# Fitting a helical minibinder to a LytTR family regulator

The site on this LytTR family transcriptional regulator from Paenibacillus posed a mixed chemical problem. Its strands and loops presented aliphatic, aromatic and proline side chains interspersed with polar groups. A binder had to cover the greasy parts without stranding charges or hydrogen-bonding groups away from water.

Target sequence: MSISVYCVRMDPVDNQVVCKNLDILNEVLFMGVTSRPVKKGVKAQYPPGIPMFVTAEATYFQLHSVESYQRMLLPHGFDLFHSSYLVNVPLVDRIEIGRYGNDAYFKGGGSIHVPVSRPKTEEYRQSCY

Starting binder, 89 residues: SEELERFREELVRFIRRLAKRNNPEAREFYRELIEIIRKYPLNSSKFLEEIFIALFKNYEKLGEDQEDFEDLLARLRRVMREVEEEEAQ

Structure prediction before any mutation:
Amino acid sequence: MSISVYCVRMDPVDNQVVCKNLDILNEVLFMGVTSRPVKKGVKAQYPPGIPMFVTAEATYFQLHSVESYQRMLLPHGFDLFHSSYLVNVPLVDRIEIGRYGNDAYFKGGGSIHVPVSRPKTEEYRQSCY
Amino acid sequence: SEELERFREELVRFIRRLAKRNNPEAREFYRELIEIIRKYPLNSSKFLEEIFIALFKNYEKLGEDQEDFEDLLARLRRVMREVEEEEAQ
């Protein structure tokens, strides 16, 4: 089974937009929403409030709300590891326990990681490091 | 629709502010927006998509204009939801 969505990313070579039908269940490590800069005056790379899909290859963006994707994806092995991050659980490699918080890492994802809330760390403790 | 007309008004205001800028990034962005307006029917989903892509591509370069951009984007997102709802029946 697959869920395909039309997304865009920036091509880093020439600053052009690349469009792709993204296979959510097989390619997306996690999704979230672009955030506002923490400090005023700090320039953001992307406008806030845009749904974003992080893959091992690149980050993709779409116009639709995160709430729609949460409802669609939770039945398909995604789970909220943090209030801001919907994680593709089958693709999680490990959860690392740290002094200031816990982070999930992904199969084939290199240094890509997401914070994991305390309740979710306990829920998935067999994957913890 | 009323939201679409409001968005068009705010887009025009934004473009006029861009036209007053004296830097190459703002002039290129201005030309890109004008080309989209000339090319696509203003009530079409393709117009809205192309405006979003142009806004998204140029967001980082806007510097101090990013807050005005965010207001315009919020209106665009409302209009796009409205169009999507109409198509879904």

All structures and binding changes here came from computational prediction, and none was measured. The binder faced the target with helices 3 and 4. At each step a script mutated the parent sequence, meaning the best binder so far, which stayed unchanged unless a replacement is noted.

## Step 1: Arg77→Leu

Arg77, in binder helix 4, hydrogen-bonded to the backbone of target Gly49 and rested on Ile50. The variant was predicted to bind more weakly. Leucine met target Leu63 instead, and this new hydrophobic contact apparently could not compensate for the arginine's reach and polar tip.

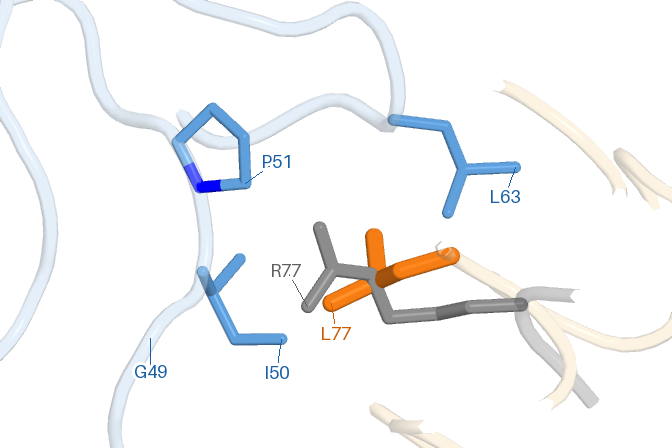
Arg77→Leu near Gly49, Ile50 and Leu63, with the old side chain gray, the new one orange and target residues blue. Each close-up shows one of several predicted models, with close polar atoms joined by dashes; the text counts only contacts that most of the models share.

## Step 2: Phe56→His + Tyr59→Ala

In binder helix 3, Phe56 lay against target Tyr46, Pro47 and Phe61, while Tyr59 covered the target loop from Ala44 to Pro47. Predicted binding became far weaker, and no reliable bound arrangement emerged. Making one ring polar and deleting the other probably removed much hydrophobic packing.

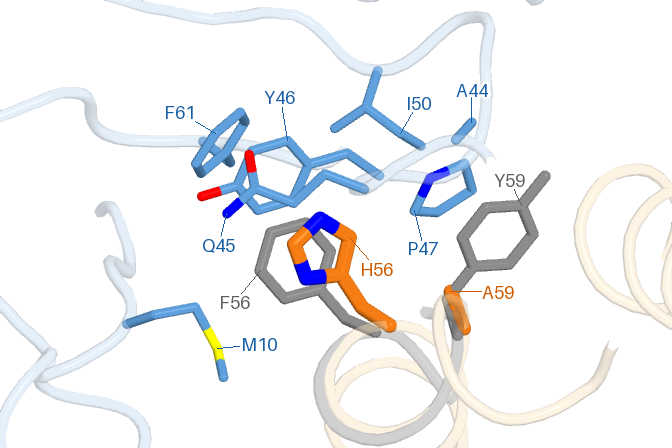
Phe56→His + Tyr59→Ala laid onto the earlier pose, beside target Tyr46, Pro47 and Phe61.

## Step 3: Tyr59→Ile + Gly63→Gln

Binder Tyr59 spanned that same loop, and Gly63, in a binder loop, grazed target Lys43. This pair was predicted to bind more weakly. Of the target loop, Ile59 retained only Pro47, while Gln63 remained peripheral. Lost coverage was the likelier cause, although neither mutation was isolated here.

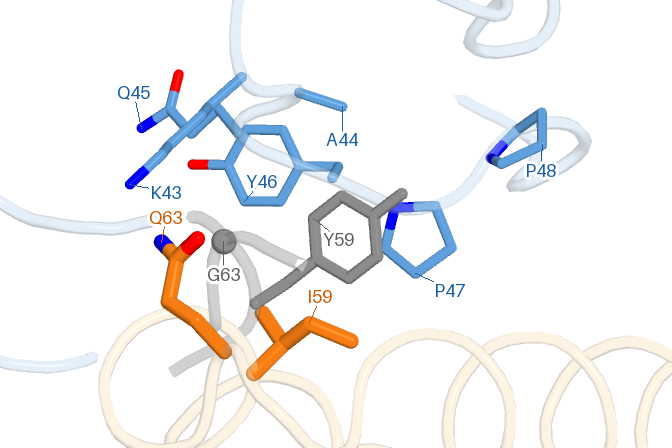
Tyr59→Ile + Gly63→Gln along the target loop from Lys43 to Pro48.

## Step 4: Phe56→Tyr + Gln66→Met

Phe56 sat among target rings, and Gln66, in helix 4, hydrogen-bonded to the backbone of target Ala44. The model predicted far weaker binding and could not place the binder with confidence. A hydroxyl may have fitted poorly among the rings, but methionine also lacked glutamine's hydrogen-bonding amide.

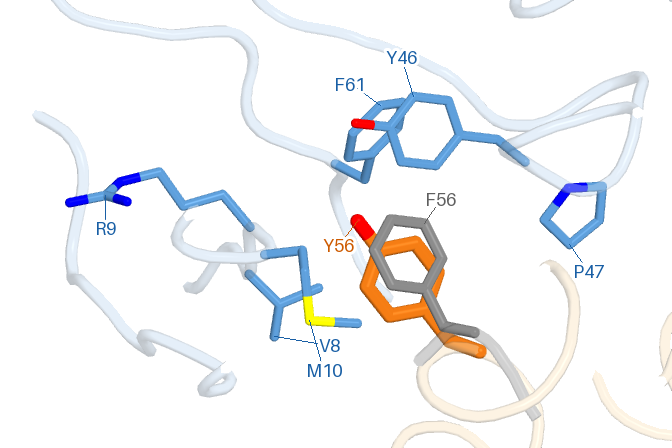
Phe56→Tyr near target Met10, Tyr46, Pro47 and Phe61.

## Step 5: Glu49→Lys + Lys57→Glu

Both positions lay in helix 3, where Glu49 brushed target Tyr6 and Lys57 leaned on target Met10 and Val17. With the charges swapped, binding was predicted to weaken. Lys49 stayed marginal, and Glu57 kept Val17 but lost Met10. Lysine's longer hydrocarbon stem may have suited these nonpolar neighbors better.

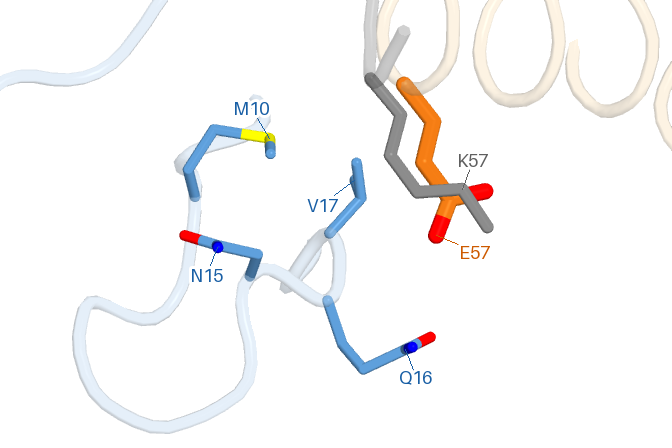
Lys57→Glu beside target Met10 and Val17.

## Step 6: Phe52→Leu + Arg77→Ile

Phe52, in helix 3, touched target Leu63, and Arg77 reached target Gly49 and Ile50. The variant was predicted to bind far more weakly. Without a dependable complex, the cause stayed uncertain, though both replacements shortened side chains that had reached the target.

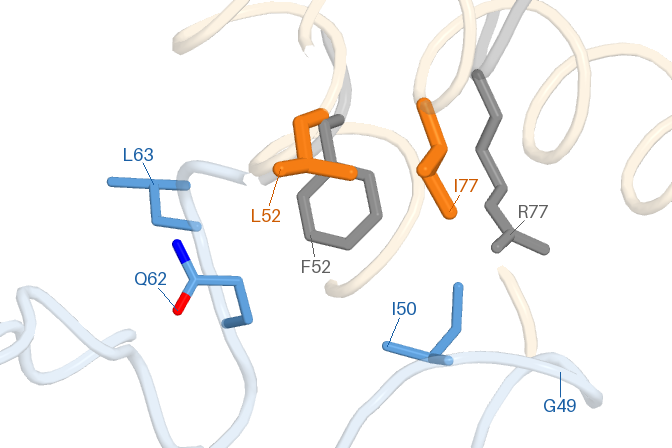
Phe52→Leu + Arg77→Ile near target Gly49, Ile50 and Leu63.

## Step 7: Phe52→Glu + Phe56→Ile

These binder rings rested on target Leu63 and on the Tyr46, Pro47 and Phe61 cluster, respectively. Far weaker binding was predicted, with no trustworthy placement. A carboxylate would be costly to bury beside leucine, and isoleucine's branch near the backbone may also have fitted badly.

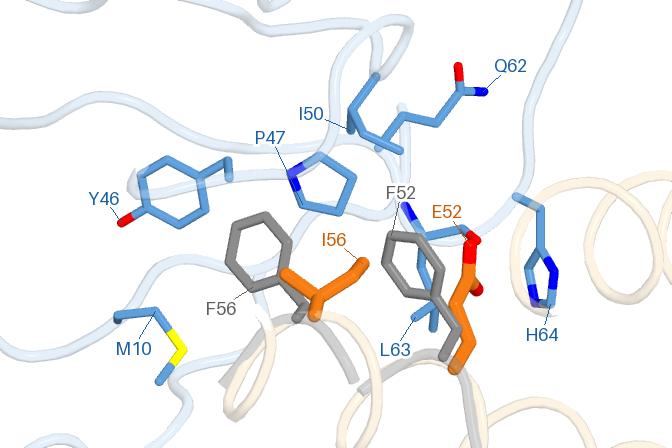
Phe52→Glu + Phe56→Ile near target Tyr46, Pro47 and Leu63.

## Step 8: Glu60→Ala + Asp65→Phe

Glu60, in helix 3, touched target Gln45, whereas Asp65, in a binder loop, had no consistent partner. The variant was predicted to bind more tightly and became the parent sequence.

Ala60 still touched Gln45, and Phe65 made no lasting target contact. Elsewhere, binder Phe52 gained target Phe61 and Gln62, and binder Ile53 gained target Val8, while the Gln66 hydrogen bond disappeared. Removing two acids may have let the helices settle differently, but the contacts singled out neither mutation.

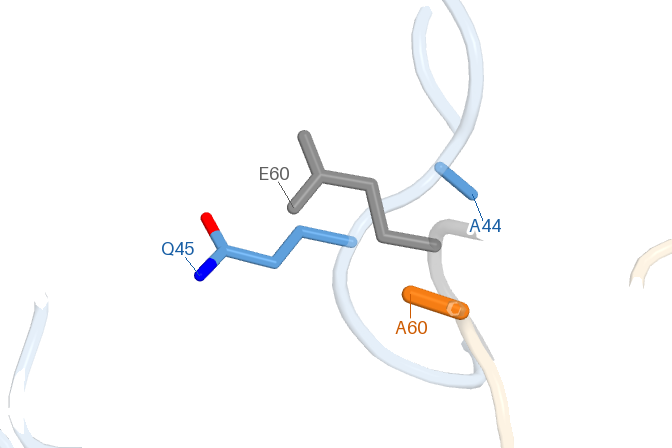
Glu60→Ala beside target Ala44 and Gln45.

## Step 9: Ile53→Trp + Glu84→Tyr

Ile53, in helix 3, sat on target Val8, and Glu84, in helix 4, hydrogen-bonded to target His64, Ser65 and Ser68. Binding was predicted to be weaker.

Trp53 spread across target Val8, Arg9, Met10, Val17 and Phe61, but binder Phe52 lost Ile50, Phe61 and Gln62. Tyr84 met target Tyr6 and His64 without the glutamate's hydrogen bonds. The added bulk seemed to displace existing interactions.

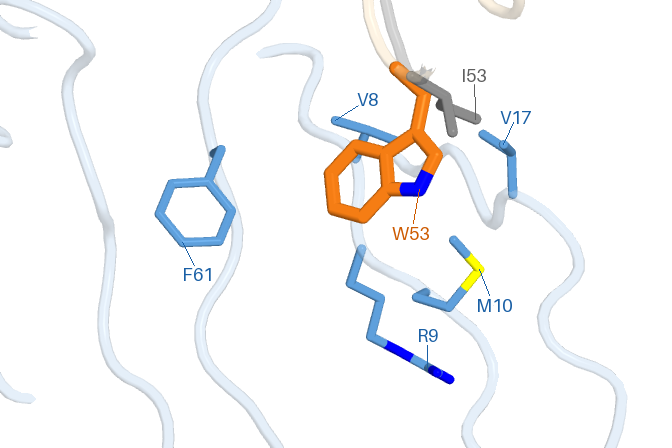
Ile53→Trp near target Val8, Met10, Val17 and Phe61, with the old binder laid onto the new pose.

## Step 10: Leu76→Trp

Leu76, in helix 4, nestled against target Leu63. The tryptophan variant was predicted to bind more weakly. It still touched Leu63, but binder Phe52 lost target Phe61 and Gln62, and Ile53 lost target Val8. The large indole probably wedged helix 3 away from those partners.

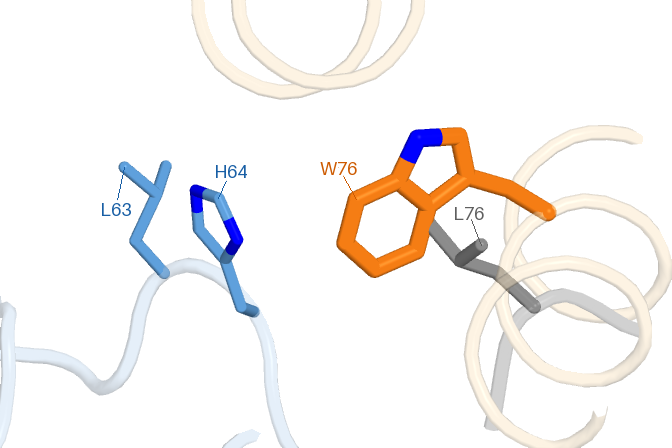
Leu76→Trp beside target Leu63 and His64.

## Step 11: Glu70→Leu

Glu70, in helix 4, formed a salt bridge with target Arg36 and touched Pro48. This single mutation made predicted binding far weaker. Leucine lay against target Pro47 and Pro48 but offered Arg36 no countercharge, suggesting that the ion pair mattered more than extra nonpolar contact.

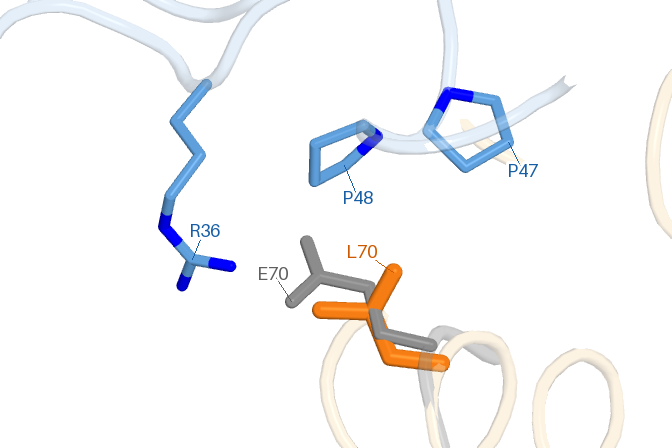
Glu70→Leu near target Arg36, Pro47 and Pro48.

## Step 12: Arg77→Tyr

In this parent sequence, Arg77 simply rested against target Gly49. Weaker binding was predicted for the variant. Yet tyrosine touched target Ile50, Pro51, Leu63, His64 and Ser65 and hydrogen-bonded to the Gln62 backbone. These contacts did not explain the result, though both leucine and tyrosine had removed a positive charge here.

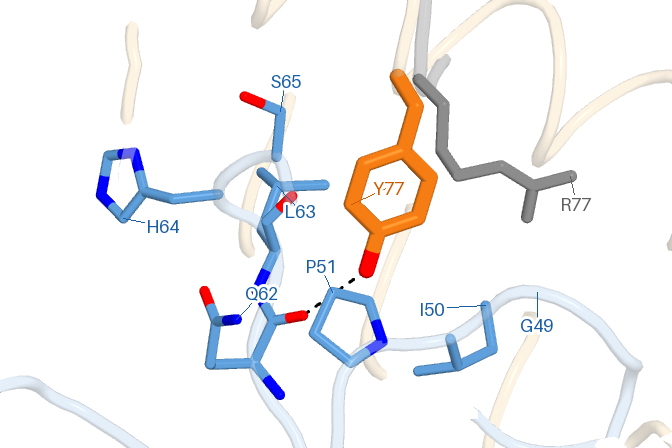
Arg77→Tyr among target Ile50, Pro51, Gln62, Leu63 and His64.

## Step 13: Tyr59→Ile

Binder Tyr59 still lay along target Ala44 through Pro47. With isoleucine there, the design was predicted to bind far more weakly. Only the Pro47 contact survived at this position, and binder Phe56 and Glu70 slipped off target Pro47 and Pro48, respectively. Now isolated, the mutation suggested that the broad ring helped seat its neighbors too.

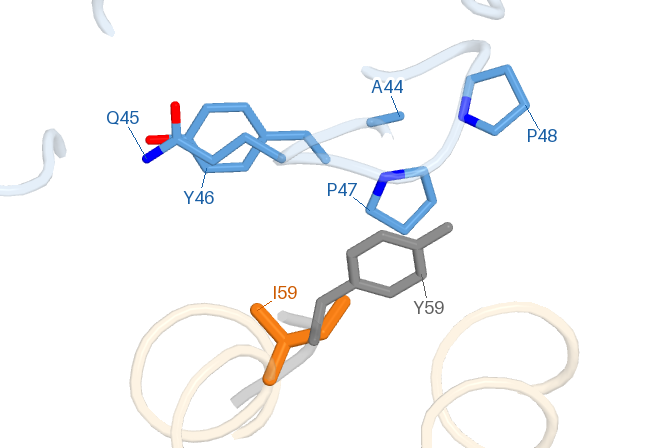
Tyr59→Ile along the target loop from Ala44 to Pro48.

## Step 14: Phe52→Ala + Phe56→Leu

Binder Phe52 now contacted target Val8, Ile50, Phe61, Gln62 and Leu63, while Phe56 contacted target Val8, Met10, Tyr46, Pro47 and Phe61. The pair was predicted to bind more weakly.

Ala52 scarcely reached Leu63, Leu56 touched Pro47 and Leu63, and binder Leu76 and Met80 lost Leu63. Shrinking both side chains probably left the hydrophobic center underfilled.

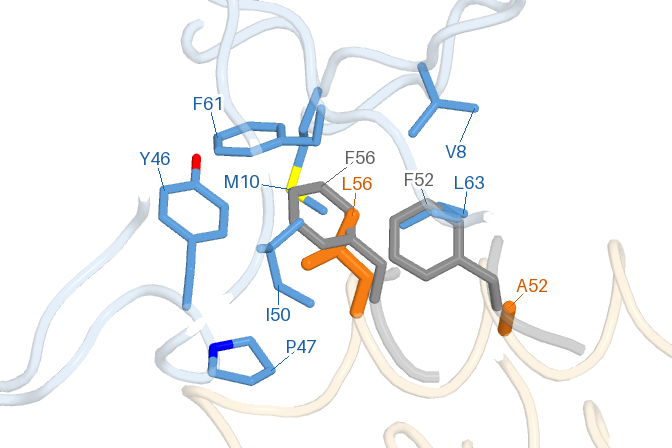
Phe52→Ala + Phe56→Leu near target Val8, Pro47, Phe61 and Leu63.

## Step 15: Phe52→Leu + Tyr59→Met

Phe52 occupied the hydrophobic center, and Tyr59 covered the target's Ala44 to Pro47 loop. Predicted binding was far weaker, and the binder's position became uncertain. Both replacements were nonpolar, so flat aromatic shape may have mattered at one or both positions.

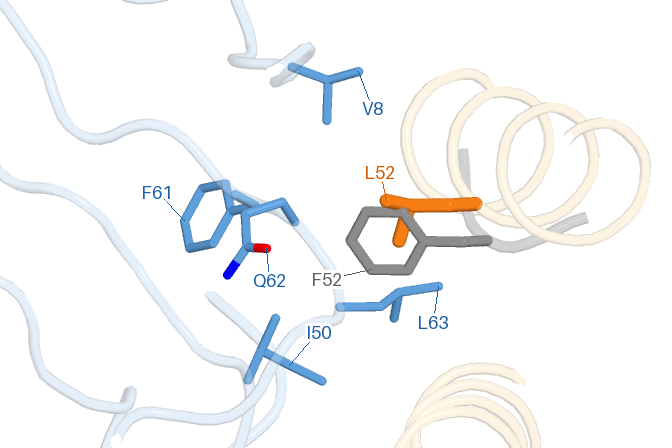
Phe52→Leu near target Val8, Ile50, Phe61 and Leu63.

## Step 16: Ala60→Lys + Ala88→Arg

Ala60 touched target Gln45, and Ala88, at the end of helix 4, skimmed target Arg71. The variant was predicted to bind about as tightly as the parent sequence, which was retained. Lys60 hardly engaged target Ala44 or Gln45, while Arg88 lay against the like-charged Arg71. Packing and repulsion may have offset each other.

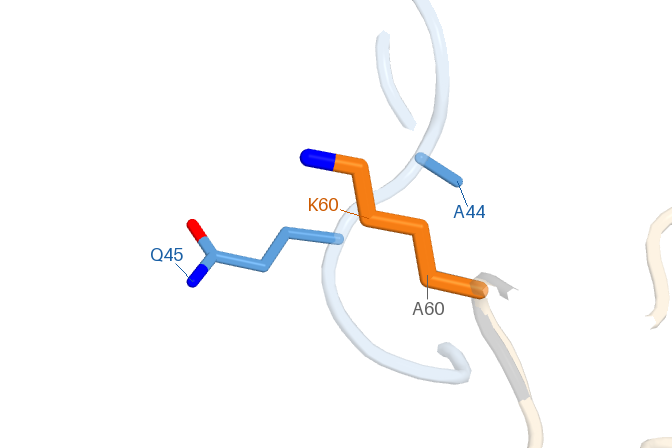
Ala60→Lys beside target Ala44 and Gln45.

## Step 17: Glu49→Lys + Glu70→Leu

Glu49 lightly touched target Tyr6, and Glu70 paired with target Arg36. The combination was predicted to bind far more weakly. Lys49 had no stable partner, and Leu70 again traded the salt bridge for proline contact. Given step 11, that trade could have accounted for the loss.

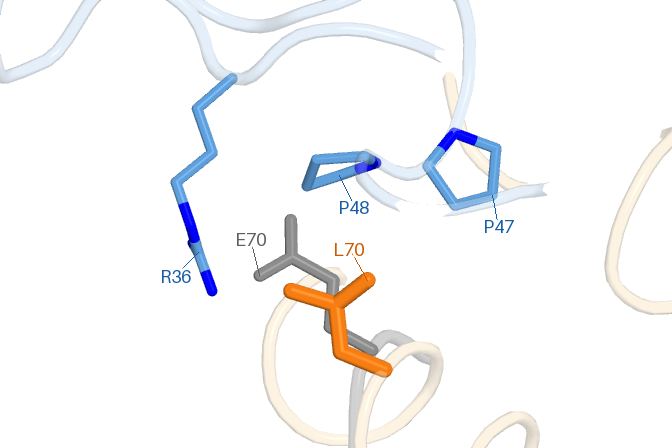
Glu70→Leu beside target Arg36, Pro47 and Pro48.

## Step 18: Glu49→Gln + Phe56→Leu

Glu49 sat at the fringe of target Tyr6, while Phe56 lay between the target's strands and its Tyr46 and Pro47. The design was predicted to bind more tightly, so both mutations entered the parent sequence.

Gln49 settled onto Tyr6, perhaps because a neutral amide sheds water more easily than a carboxylate. Leu56 fitted against target Met10, Pro47, Ile50 and Phe61. Neither mutation was tested alone, but position 56 evidently tolerated leucine in this setting, with Phe52 intact.

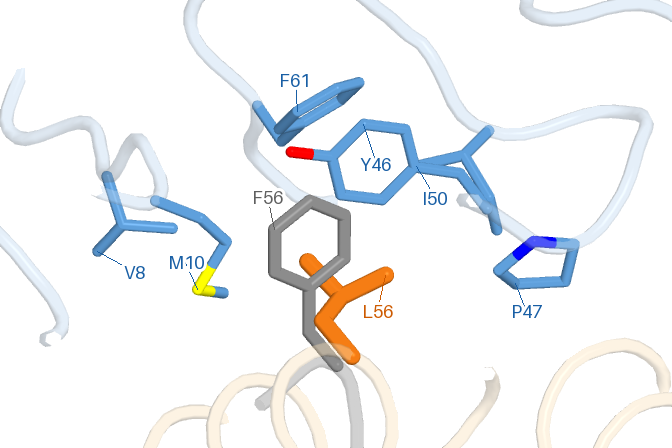
Phe56→Leu among target Met10, Pro47, Ile50 and Phe61.

## Step 19: Leu48→Arg

Leu48, in helix 3, only glanced off target Leu63. Tighter binding was predicted, and the variant became the parent sequence. Arginine was equally peripheral. Binder Glu87 gained a hydrogen bond to target His64 as Glu84 lost one, and Leu56 lost target Pro47 and Ile50. These shifts offered no clear explanation.

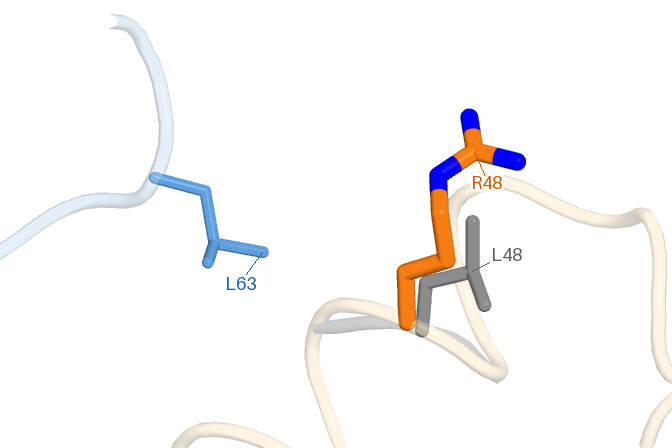
Leu48→Arg beside target Leu63.

## The resulting design

The best design carried Leu48→Arg + Glu49→Gln + Phe56→Leu + Glu60→Ala + Asp65→Phe. It was predicted to bind far more tightly than the starting binder, with a confidently modelled interface.

Final sequence: SEELERFREELVRFIRRLAKRNNPEAREFYRELIEIIRKYPLNSSKFRQEIFIALLKNYAKLGEFQEDFEDLLARLRRVMREVEEEEAQ

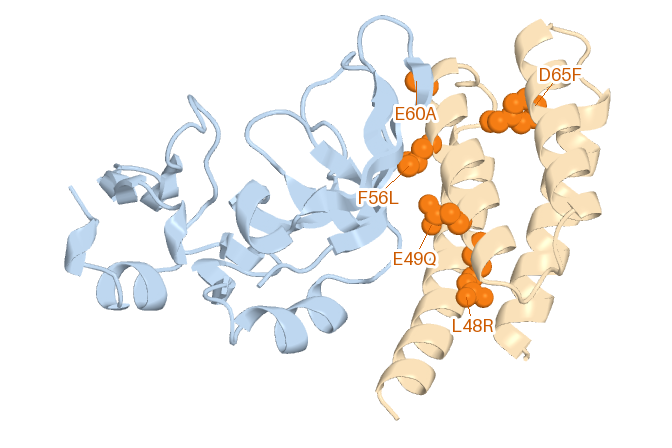
The whole final complex, with the target pale blue, the binder pale orange and the side chains that differ from the start as orange spheres.

## What this target wants from a binder

The predictions favored a closely fitted hydrophobic center. Binder Phe52 covered target Ile50, Phe61 and Leu63, and every variant replacing it fared worse, although always alongside another mutation. Medium-sized nonpolar side chains surrounded it: Ile53 on target Val8 and Val17, Leu56 on Phe61, Leu73 on Pro47 and Ile50, and Leu76 and Met80 on Leu63.

The clearest preferences were a broad ring at binder position 59, covering target Ala44 through Pro47, and an acid at 70, facing target Arg36. The favored design also placed Gln49 on target Tyr6 and Lys57 on Met10 and Val17, with Glu84 and Glu87 hydrogen-bonding to target Ser65 and His64, respectively. Arginine was preferred at 48 and 77, for unclear reasons.

The predictions argued against shrinking Tyr59, removing the Glu70 charge or crowding position 76 with tryptophan. More tentatively, they disfavored polar rings at 56 and bulky aromatics at 53 and 84. A side chain that touched more of the target did not necessarily improve predicted binding, particularly when its neighbors lost their own contacts.